# Fitting a minibinder to a phage head-tail connector protein

A leucine on one of the target's helices lay in the middle of the modelled binding site, where both helices of an 86-residue minibinder met it. Charged side chains and a stretch of loop lay nearby. The target was the phage gp6-like head-tail connector protein from Halopseudomonas xinjiangensis, possibly just one domain of it.

Target sequence: MLITIEAAKAHLQMDHNDADAEITQLATEASLLVLDYLKKPAIEWQDEAGLPINVPGPVSVAVKLVLGEIFKNREAAADPLSLSVVRLLDRLREPTFA

Starting binder: SMSLEEQEEYLEQRIIRLEAAFESWLQQFQITLNMHERQKAKGSSQSLVDFLADYAVYFIQAMERVIRNRAIVQQQLAEVRRRMNQ

Predicted complex (target, then binder):
């Protein structure tokens, strides 16, 4: 999970705790989709407890945007990695050579 | 240097953090397994399915590290408590 539960709830404008388990699940799934796109394990961005640490701003924003899409369209088959998210993440993909 | 009482408190707080860490990794492991099964069932790309399986292994390894670290800290705490009773 590359964002905190608090950041996830703030992004979804949720002011209660009744869905914290669902939000944690969706935020973790959003994080895994972003990590898969980057072809990168999150080892440098998670602390000893698997909480976010030193996460680049573009990665944090991408996870929030993917979370918003998943939350809005939990049954939808649409790709939550929008063109806007992909363009943001492409700045973090390593060059193909060296 | 820390007193024995300060060492005891530090080690007790360390155990609390390690137990919370184990629960956090376990939750992420369970979510990843469930996601892996859902993505397989809906026919998602083999690349995503394989990535999720690899990530599940990463979460198991993280839990193993936490278990080992907690055992070490528990031994240190027992030793501090033994010294406090002398």
């Amino acid at each position: 999970m590359l964002i905190t539960i608090e950041a996830a709830k703030a992004h979804l404008q949720m002011d209660h705790n009744d869905a914290d388990a669902e939000i944690t699940q969706l935020a973790t799934e959003a994080s895994l989709l972003v990590l898969d796109y980057l072809k990168k394990p999150a080892i440098e961005w998670q602390d000893e407890a698997g909480l976010p640490i030193n996460v680049p701003g573009p990665v944090s924003v991408a996870v929030k945007l993917v979370l918003g899409e998943i939350f809005k369209n939990r049954e939808a088959a649409a790709d939550p990695l929008s063109l806007s998210v992909v363009r943001l993440l492409d700045r973090l993909r390593e060059p193909t050579f060296a | 240097s820390m007193s024995l009482e300060e060492q005891e408190e530090y080690l007790e707080q360390r155990i609390i953090r390690l137990e919370a860490a184990f629960e956090s990794w376990l939750q992420q492991f369970q979510i990843t397994l469930n996601m892996h099964e859902r993505q397989k069932a809906k026919g998602s790309s083999q690349s995503l399915v394989d990535f999720l399986a690899d990530y599940a292994v990463y979460f198991i390894q993280a839990m193993e590290r936490v278990i080992r670290n907690r055992a070490i800290v528990q031994q240190q705490l027992a030793e501090v408590r033994r010294r406090m009773n002398q």

Every structure and binding outcome here was computed from a model of the interface, and none was measured. Each design changed the running best, initially the starting binder, and was compared with it.

## The central leucine and its charged surroundings

Phenylalanine in place of Tyr55, on the binder's second helix, was predicted to leave binding about unchanged. The ring still lay against the target's central Leu32 and its Leu35, Pro41 and Ala42, but without a hydroxyl it lost the hydrogen bond to the Ala42 backbone. That bond seemed dispensable for a ring of this size. Tyrosine stayed.

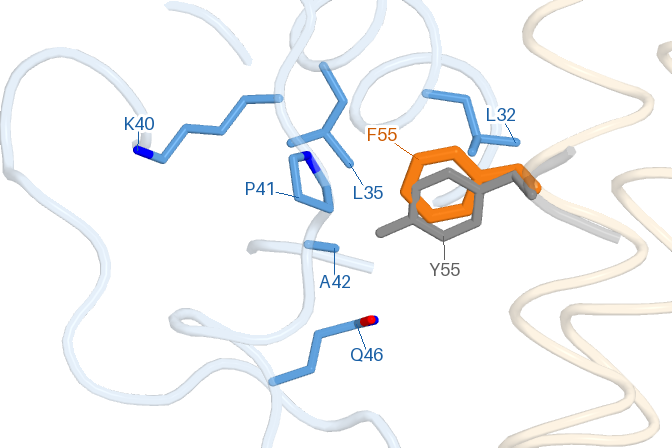
Phenylalanine in place of Tyr55 near the target's Leu32, Leu35, Pro41 and Ala42, with the old side chain gray, the new one orange and target residues blue. The close-ups each come from a single predicted structure, whose polar contacts are dashed; a bond that most other predictions lack is treated as absent in the text.

Isoleucine in place of Arg14, tyrosine in place of Arg38 and serine in place of Leu48 together left the predicted hold on the target far looser. The first-helix arginines had formed salt bridges with the target's Glu48 and Glu29, respectively, while Leu48, on the second helix, had covered its Leu33 and Asp36. The variant could not be placed reliably, so its contacts were unknown. Losing both charges and a hydrophobic side chain may have been too much at once, and all three changes were dropped.

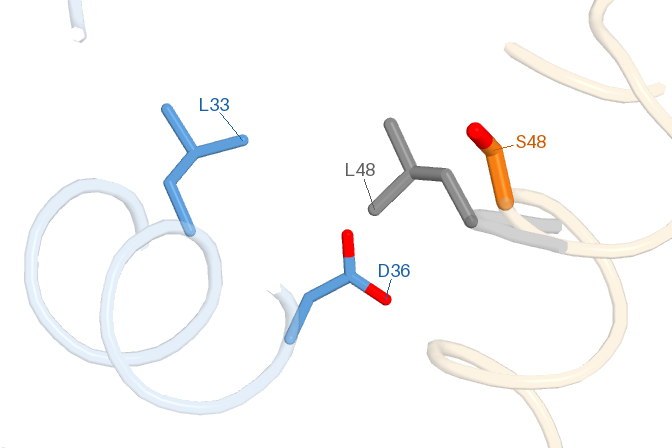
Serine in place of Leu48, overlaid on the earlier design's pose beside the target's Leu33 and Asp36.

The design with arginine in place of Ala21, on the first helix, was a worse predicted binder than the running best. Alanine had rested against the target's Ala49. Arginine kept that contact and added a salt bridge to the target's Glu48, so the contacts alone did not explain the decline. Perhaps confining a long, charged side chain cost more than the bridge repaid. Alanine was retained.

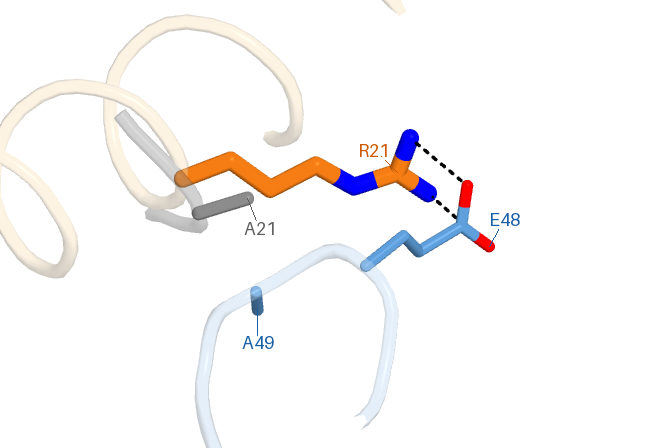
Arginine in place of Ala21 beside the target's Glu48 and Ala49.

According to the prediction, lysine in place of Phe51, on the second helix, made the binder no better or worse at holding the target. Lysine stayed against the target's Asp36 but lost its Leu35. Meanwhile, the binder's Phe59 reached the target's Leu32, and Tyr55 moved its hydrogen bond from the backbone of the target's Ala42 to that of Lys40. These adjustments may have offset the missing ring. The change was not kept.

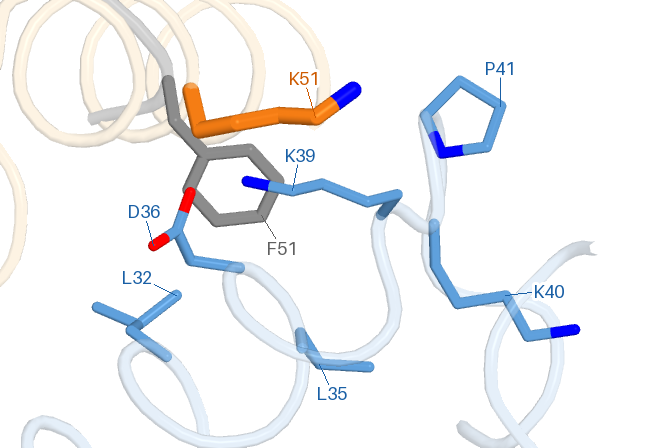
Lysine in place of Phe51 near the target's Leu35, Asp36 and Lys39.

Once asparagine was in place of Ser47, also on the second helix, expected affinity was about the same. Serine had hydrogen-bonded to the target's Lys39, whereas asparagine only grazed Lys39 and Asp36. The bond probably contributed little, as is common where water can substitute for a partner. Serine remained.

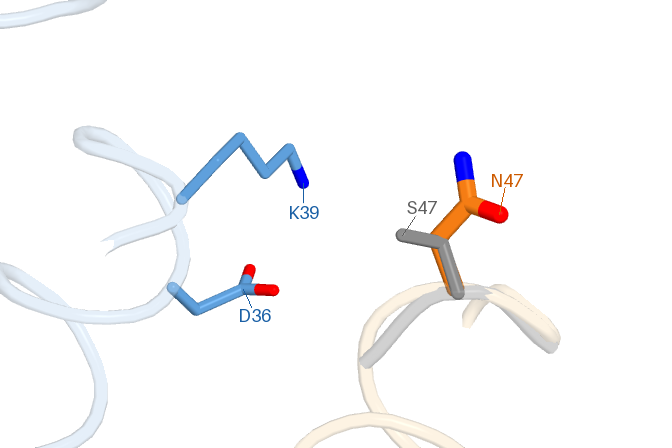
Asparagine in place of Ser47 near the target's Asp36 and Lys39.

## The target's helix face and adjoining loop

When histidine was introduced in place of Ile31, on the first helix, predicted binding weakened. Both side chains lay against the target's Thr24, Gln25 and Thr28, but the binder's Leu48 lost contact with the target's Leu33. A flat, polar ring may have fitted this patch less well than a branched hydrocarbon, shifting the binder slightly. Isoleucine stayed.

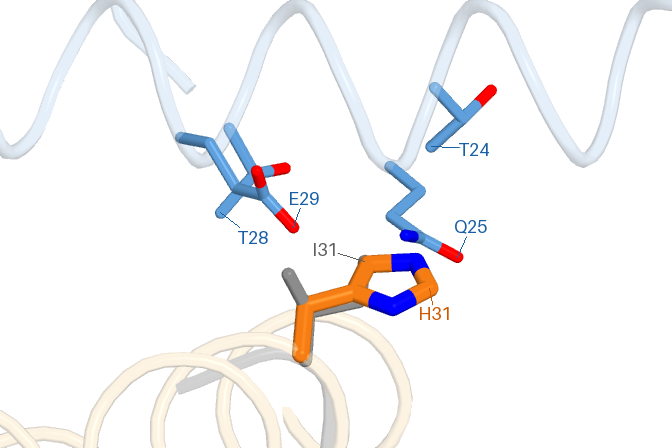
Histidine in place of Ile31 against the target's Thr24, Gln25 and Thr28.

Tryptophan in place of Tyr58, on the second helix, was expected to leave binding much as before. Either ring leaned on the target's Ile43, and the larger one found no new partner. The running best kept its tyrosine.

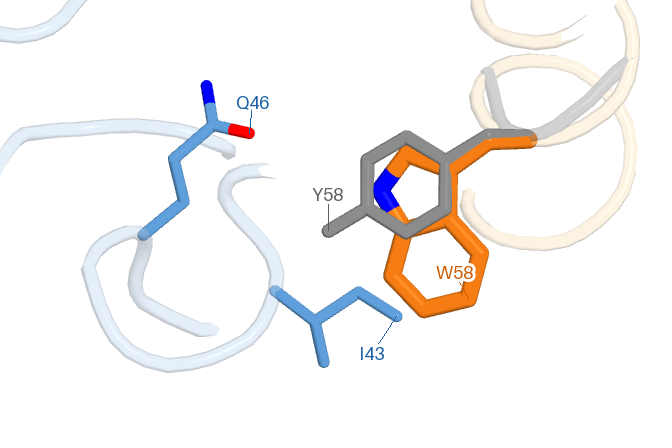
Tryptophan in place of Tyr58 near the target's Ile43 and Gln46.

Phenylalanine in place of Tyr58 left the modelled hold about as it was. This ring made no lasting contact with the target, and the binder's Tyr55 lost both its packing and its hydrogen bond at the target's Ala42. Taken with the tryptophan result, this suggested that the Ile43 contact carried little weight. Phenylalanine was not adopted.

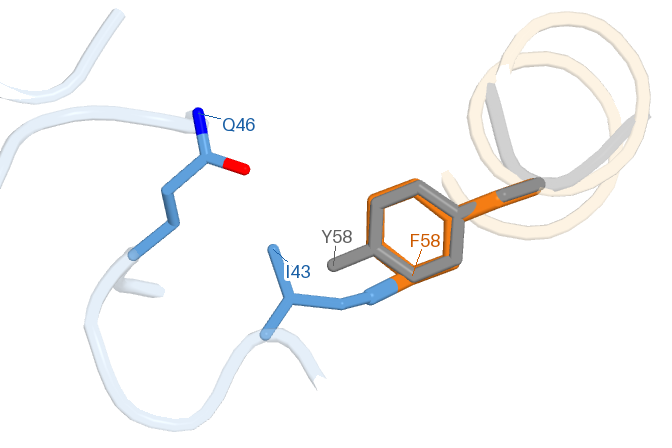
Phenylalanine in place of Tyr58 near the target's Ile43 and Gln46.

The variant with methionine in place of Gln28, on the first helix, was predicted to bind about as well as the running best. Glutamine had hydrogen-bonded to the target's Gln46 and to the backbone of its Met1 and Gly50. Methionine simply rested against Gly50. Because polar groups give up water to pair with each other, those bonds may have brought little net gain. Glutamine was kept.

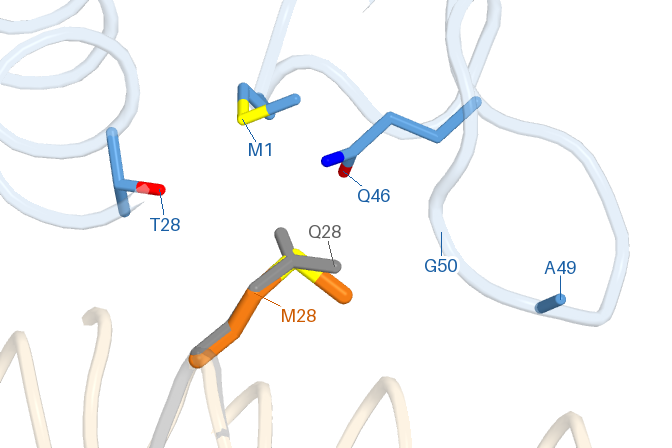
Methionine in place of Gln28 near the target's Met1, Gln46 and Gly50.

By the prediction, lysine in place of Arg14 made the binder neither better nor worse at holding the target. The positive charge remained, but the salt bridge to the target's Glu48 disappeared and no steady contact replaced it. This bridge therefore looked inessential on its own. The binder kept arginine.

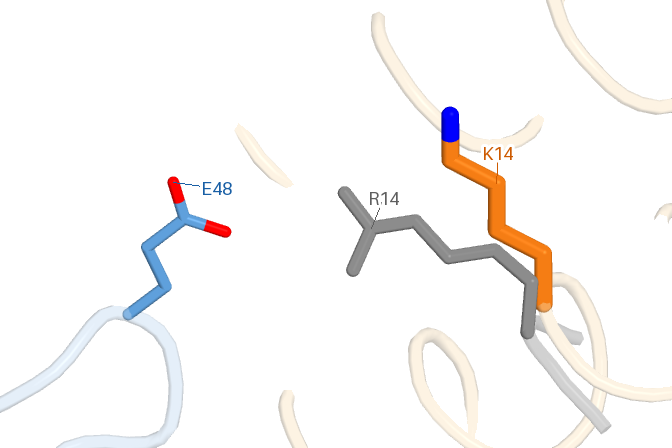
Lysine in place of Arg14 near the target's Glu48.

With proline in place of Gln28, computed affinity was roughly unchanged. Proline gave up glutamine's hydrogen bonds and only brushed the target's Thr28. The binder's Ser24 gained packing against the target's Ala49, while Tyr55 lost its packing against the target's Ala42. Proline usually strains a helix, so this tolerance was surprising, though it agreed with methionine in suggesting that the bonds were optional. Glutamine again stayed.

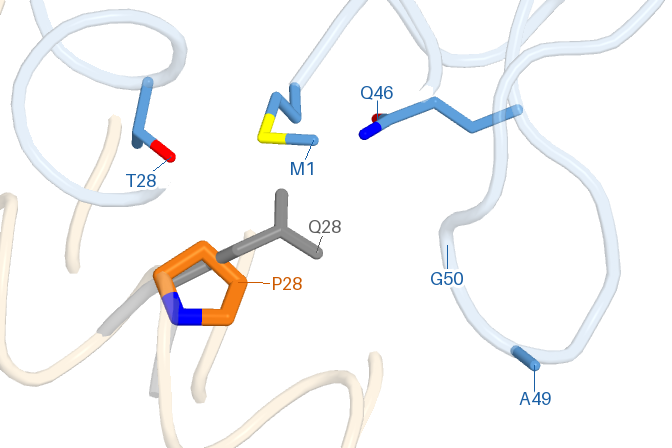
Proline in place of Gln28 near the target's Thr28, Gln46 and Gly50.

When asparagine was put in place of Ser24, on the first helix, predicted binding improved. Both residues hydrogen-bonded to the backbone of the target's Ala49, so no new contact accounted for the gain. The longer amide may have met the loop at a better distance or angle. This design became the running best.

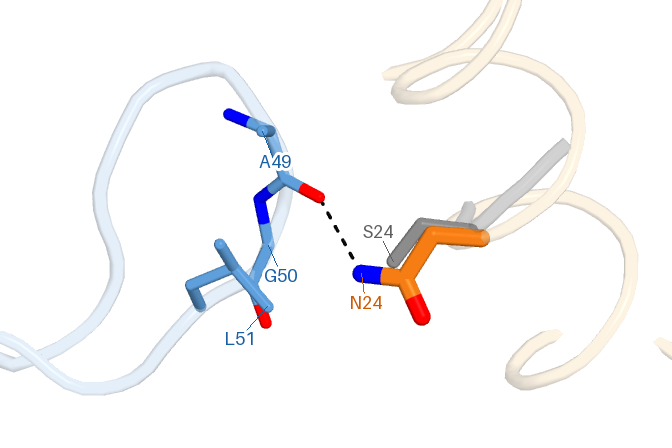
Asparagine in place of Ser24 beside the target's Ala49, Gly50 and Leu51.

## The two binder helices across the site

Histidine in place of Tyr55 was predicted to strengthen binding. It kept contact with the target's Leu32 and Ala42, including the backbone hydrogen bond, while letting go of Leu35 and Pro41. The binder's Phe51 now reached the target's Lys40, and Phe59 reached its Ala42. Since phenylalanine had brought no gain here, a smaller ring that could still hydrogen-bond may have let the second helix settle better. Histidine joined Asn24 in the running best.

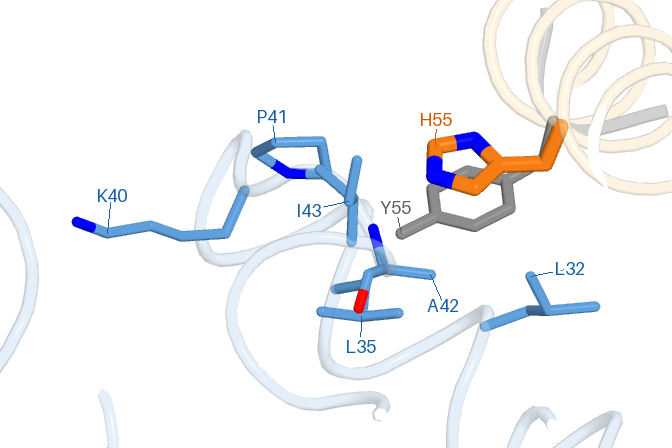
Histidine in place of Tyr55 near the target's Leu32, Leu35, Pro41 and Ala42.

Lysine in place of Asn69, farther along the second helix, left the predicted hold essentially as it was. Asparagine had no stable partner on the target, while lysine formed a salt bridge with its Glu48. As with the arginine at position 21, an extra bridge to this glutamate brought no advantage. The change was set aside.

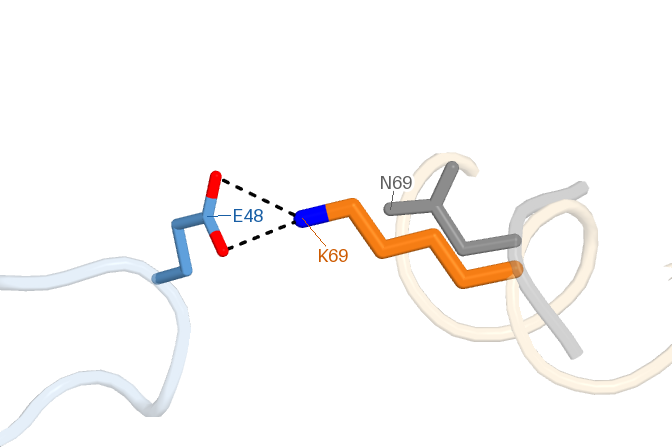
Lysine in place of Asn69 near the target's Glu48.

The variant with tyrosine in place of Gln27, glutamate in place of Arg38 and glutamine in place of Leu52 was a far worse predicted binder than the running best. No trustworthy bound arrangement emerged. Previously, the binder's Gln27 had skimmed the target's Thr24, Arg38 had paired with its Glu29, and Leu52, on the second helix, had covered its Leu32. Charge repulsion at Glu29 and a polar group against Leu32 were both plausible causes, but neither was tested alone. None of the changes was kept.

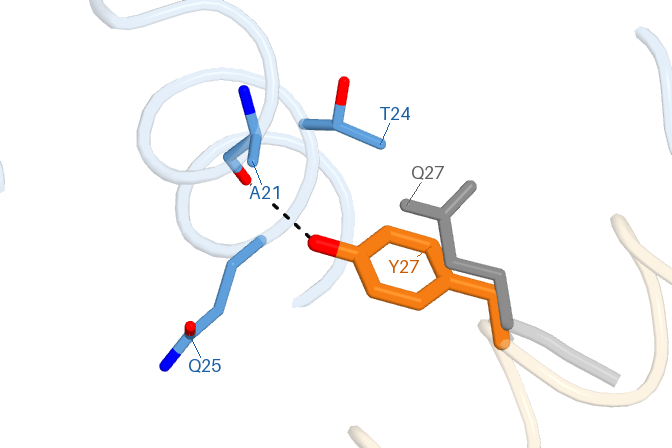
Tyrosine in place of Gln27 near the target's Ala21, Thr24 and Gln25.

According to the prediction, arginine in place of Lys42, phenylalanine in place of Leu48 and tyrosine in place of His55 made the binder worse at holding the target. Neither residue at binder position 42 engaged the target, and Phe48 met its Leu33 and Asp36 as leucine had. Tyrosine regained the target's Leu35 and kept the hydrogen bond to Ala42, but no longer nestled against that alanine.

The binder's Ser47, Phe51 and Phe59 also lost their respective contacts with the target's Lys39, Lys40 and Ala42. Undoing the earlier histidine gain was a likely contributor, though this design did not isolate it. The running best stood.

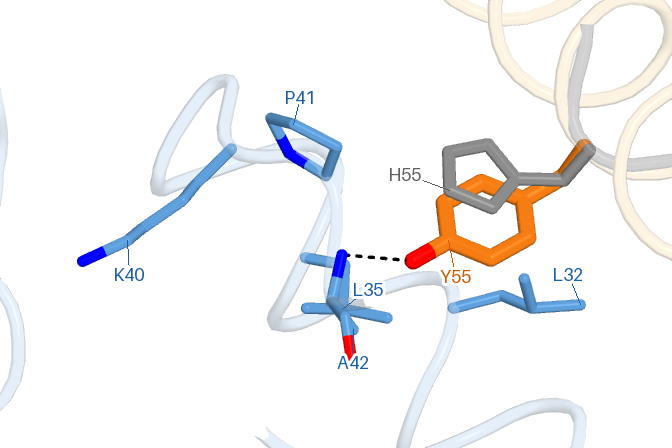
Tyrosine in place of His55 near the target's Leu32, Leu35 and Ala42.

Once the binder had phenylalanine in place of Met35, phenylalanine in place of Leu48 and lysine in place of Arg65, predicted affinity was higher. Phe35, on the first helix, covered the target's Glu29, Leu32 and Leu33, as methionine had, and Phe48 again met its Leu33 and Asp36. Lys65, on the second helix, lightly touched the target's Glu48, where arginine had made no steady contact. The binder's Ser47 and Phe51 lost their contacts with the target's Lys39 and Lys40.

Broad, rigid rings may have covered the target's leucines more fully, but the gain belonged to the three changes as a set. All were carried forward.

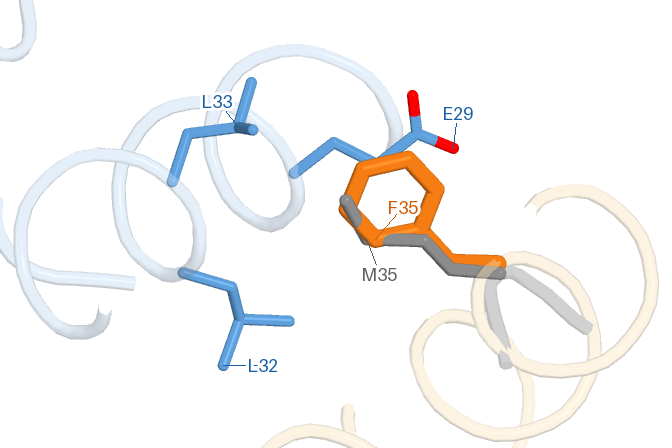
Phenylalanine in place of Met35 against the target's Glu29, Leu32 and Leu33.

## The interface as a whole

That design was the best overall, differing from the start by Asn24, Phe35, Phe48, His55 and Lys65. It was predicted to bind far better than the starting binder, with a confidently modelled interface.

Final binder: SMSLEEQEEYLEQRIIRLEAAFENWLQQFQITLNFHERQKAKGSSQSFVDFLADHAVYFIQAMEKVIRNRAIVQQQLAEVRRRMNQ

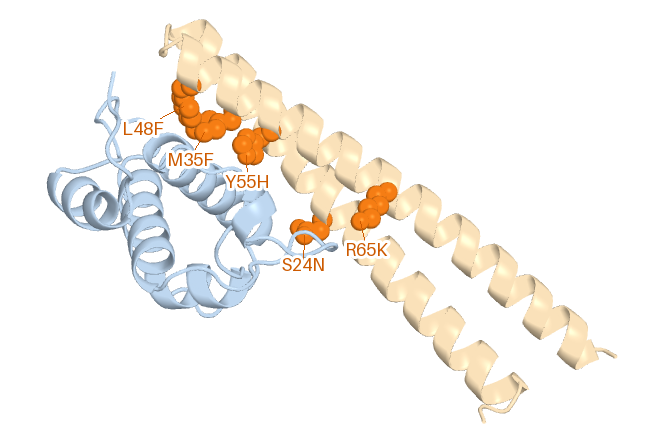
The final complex, with the target pale blue, the binder pale orange and side chains that differ from the start shown as orange spheres.

The predictions favored largely hydrophobic cover over the target's Leu32, Leu33 and Leu35, supplied by the binder's Phe35, Phe48, Phe51 and Leu52, although position 51 also tolerated lysine. They preferred branched, nonpolar isoleucine to histidine at binder position 31, and compact, hydrogen-bonding histidine at 55, facing the target's Ala42.

At the target's loop around Ala49 and Gly50, they favored a small alanine at binder position 21 and asparagine at 24, which bonded to the backbone of both loop residues in the final model. The binder's Trp25 lay along this loop too, but was never varied. Binder positions 14, 28, 47 and 58 tolerated the single changes tried.

The predictions gave no reason to add salt bridges to the target's Glu48, and argued against arginine at binder position 21. They also counselled against giving up the binder's Arg38, opposite the target's Glu29, while making Leu48 or Leu52 polar, though those changes were only seen in combination with others.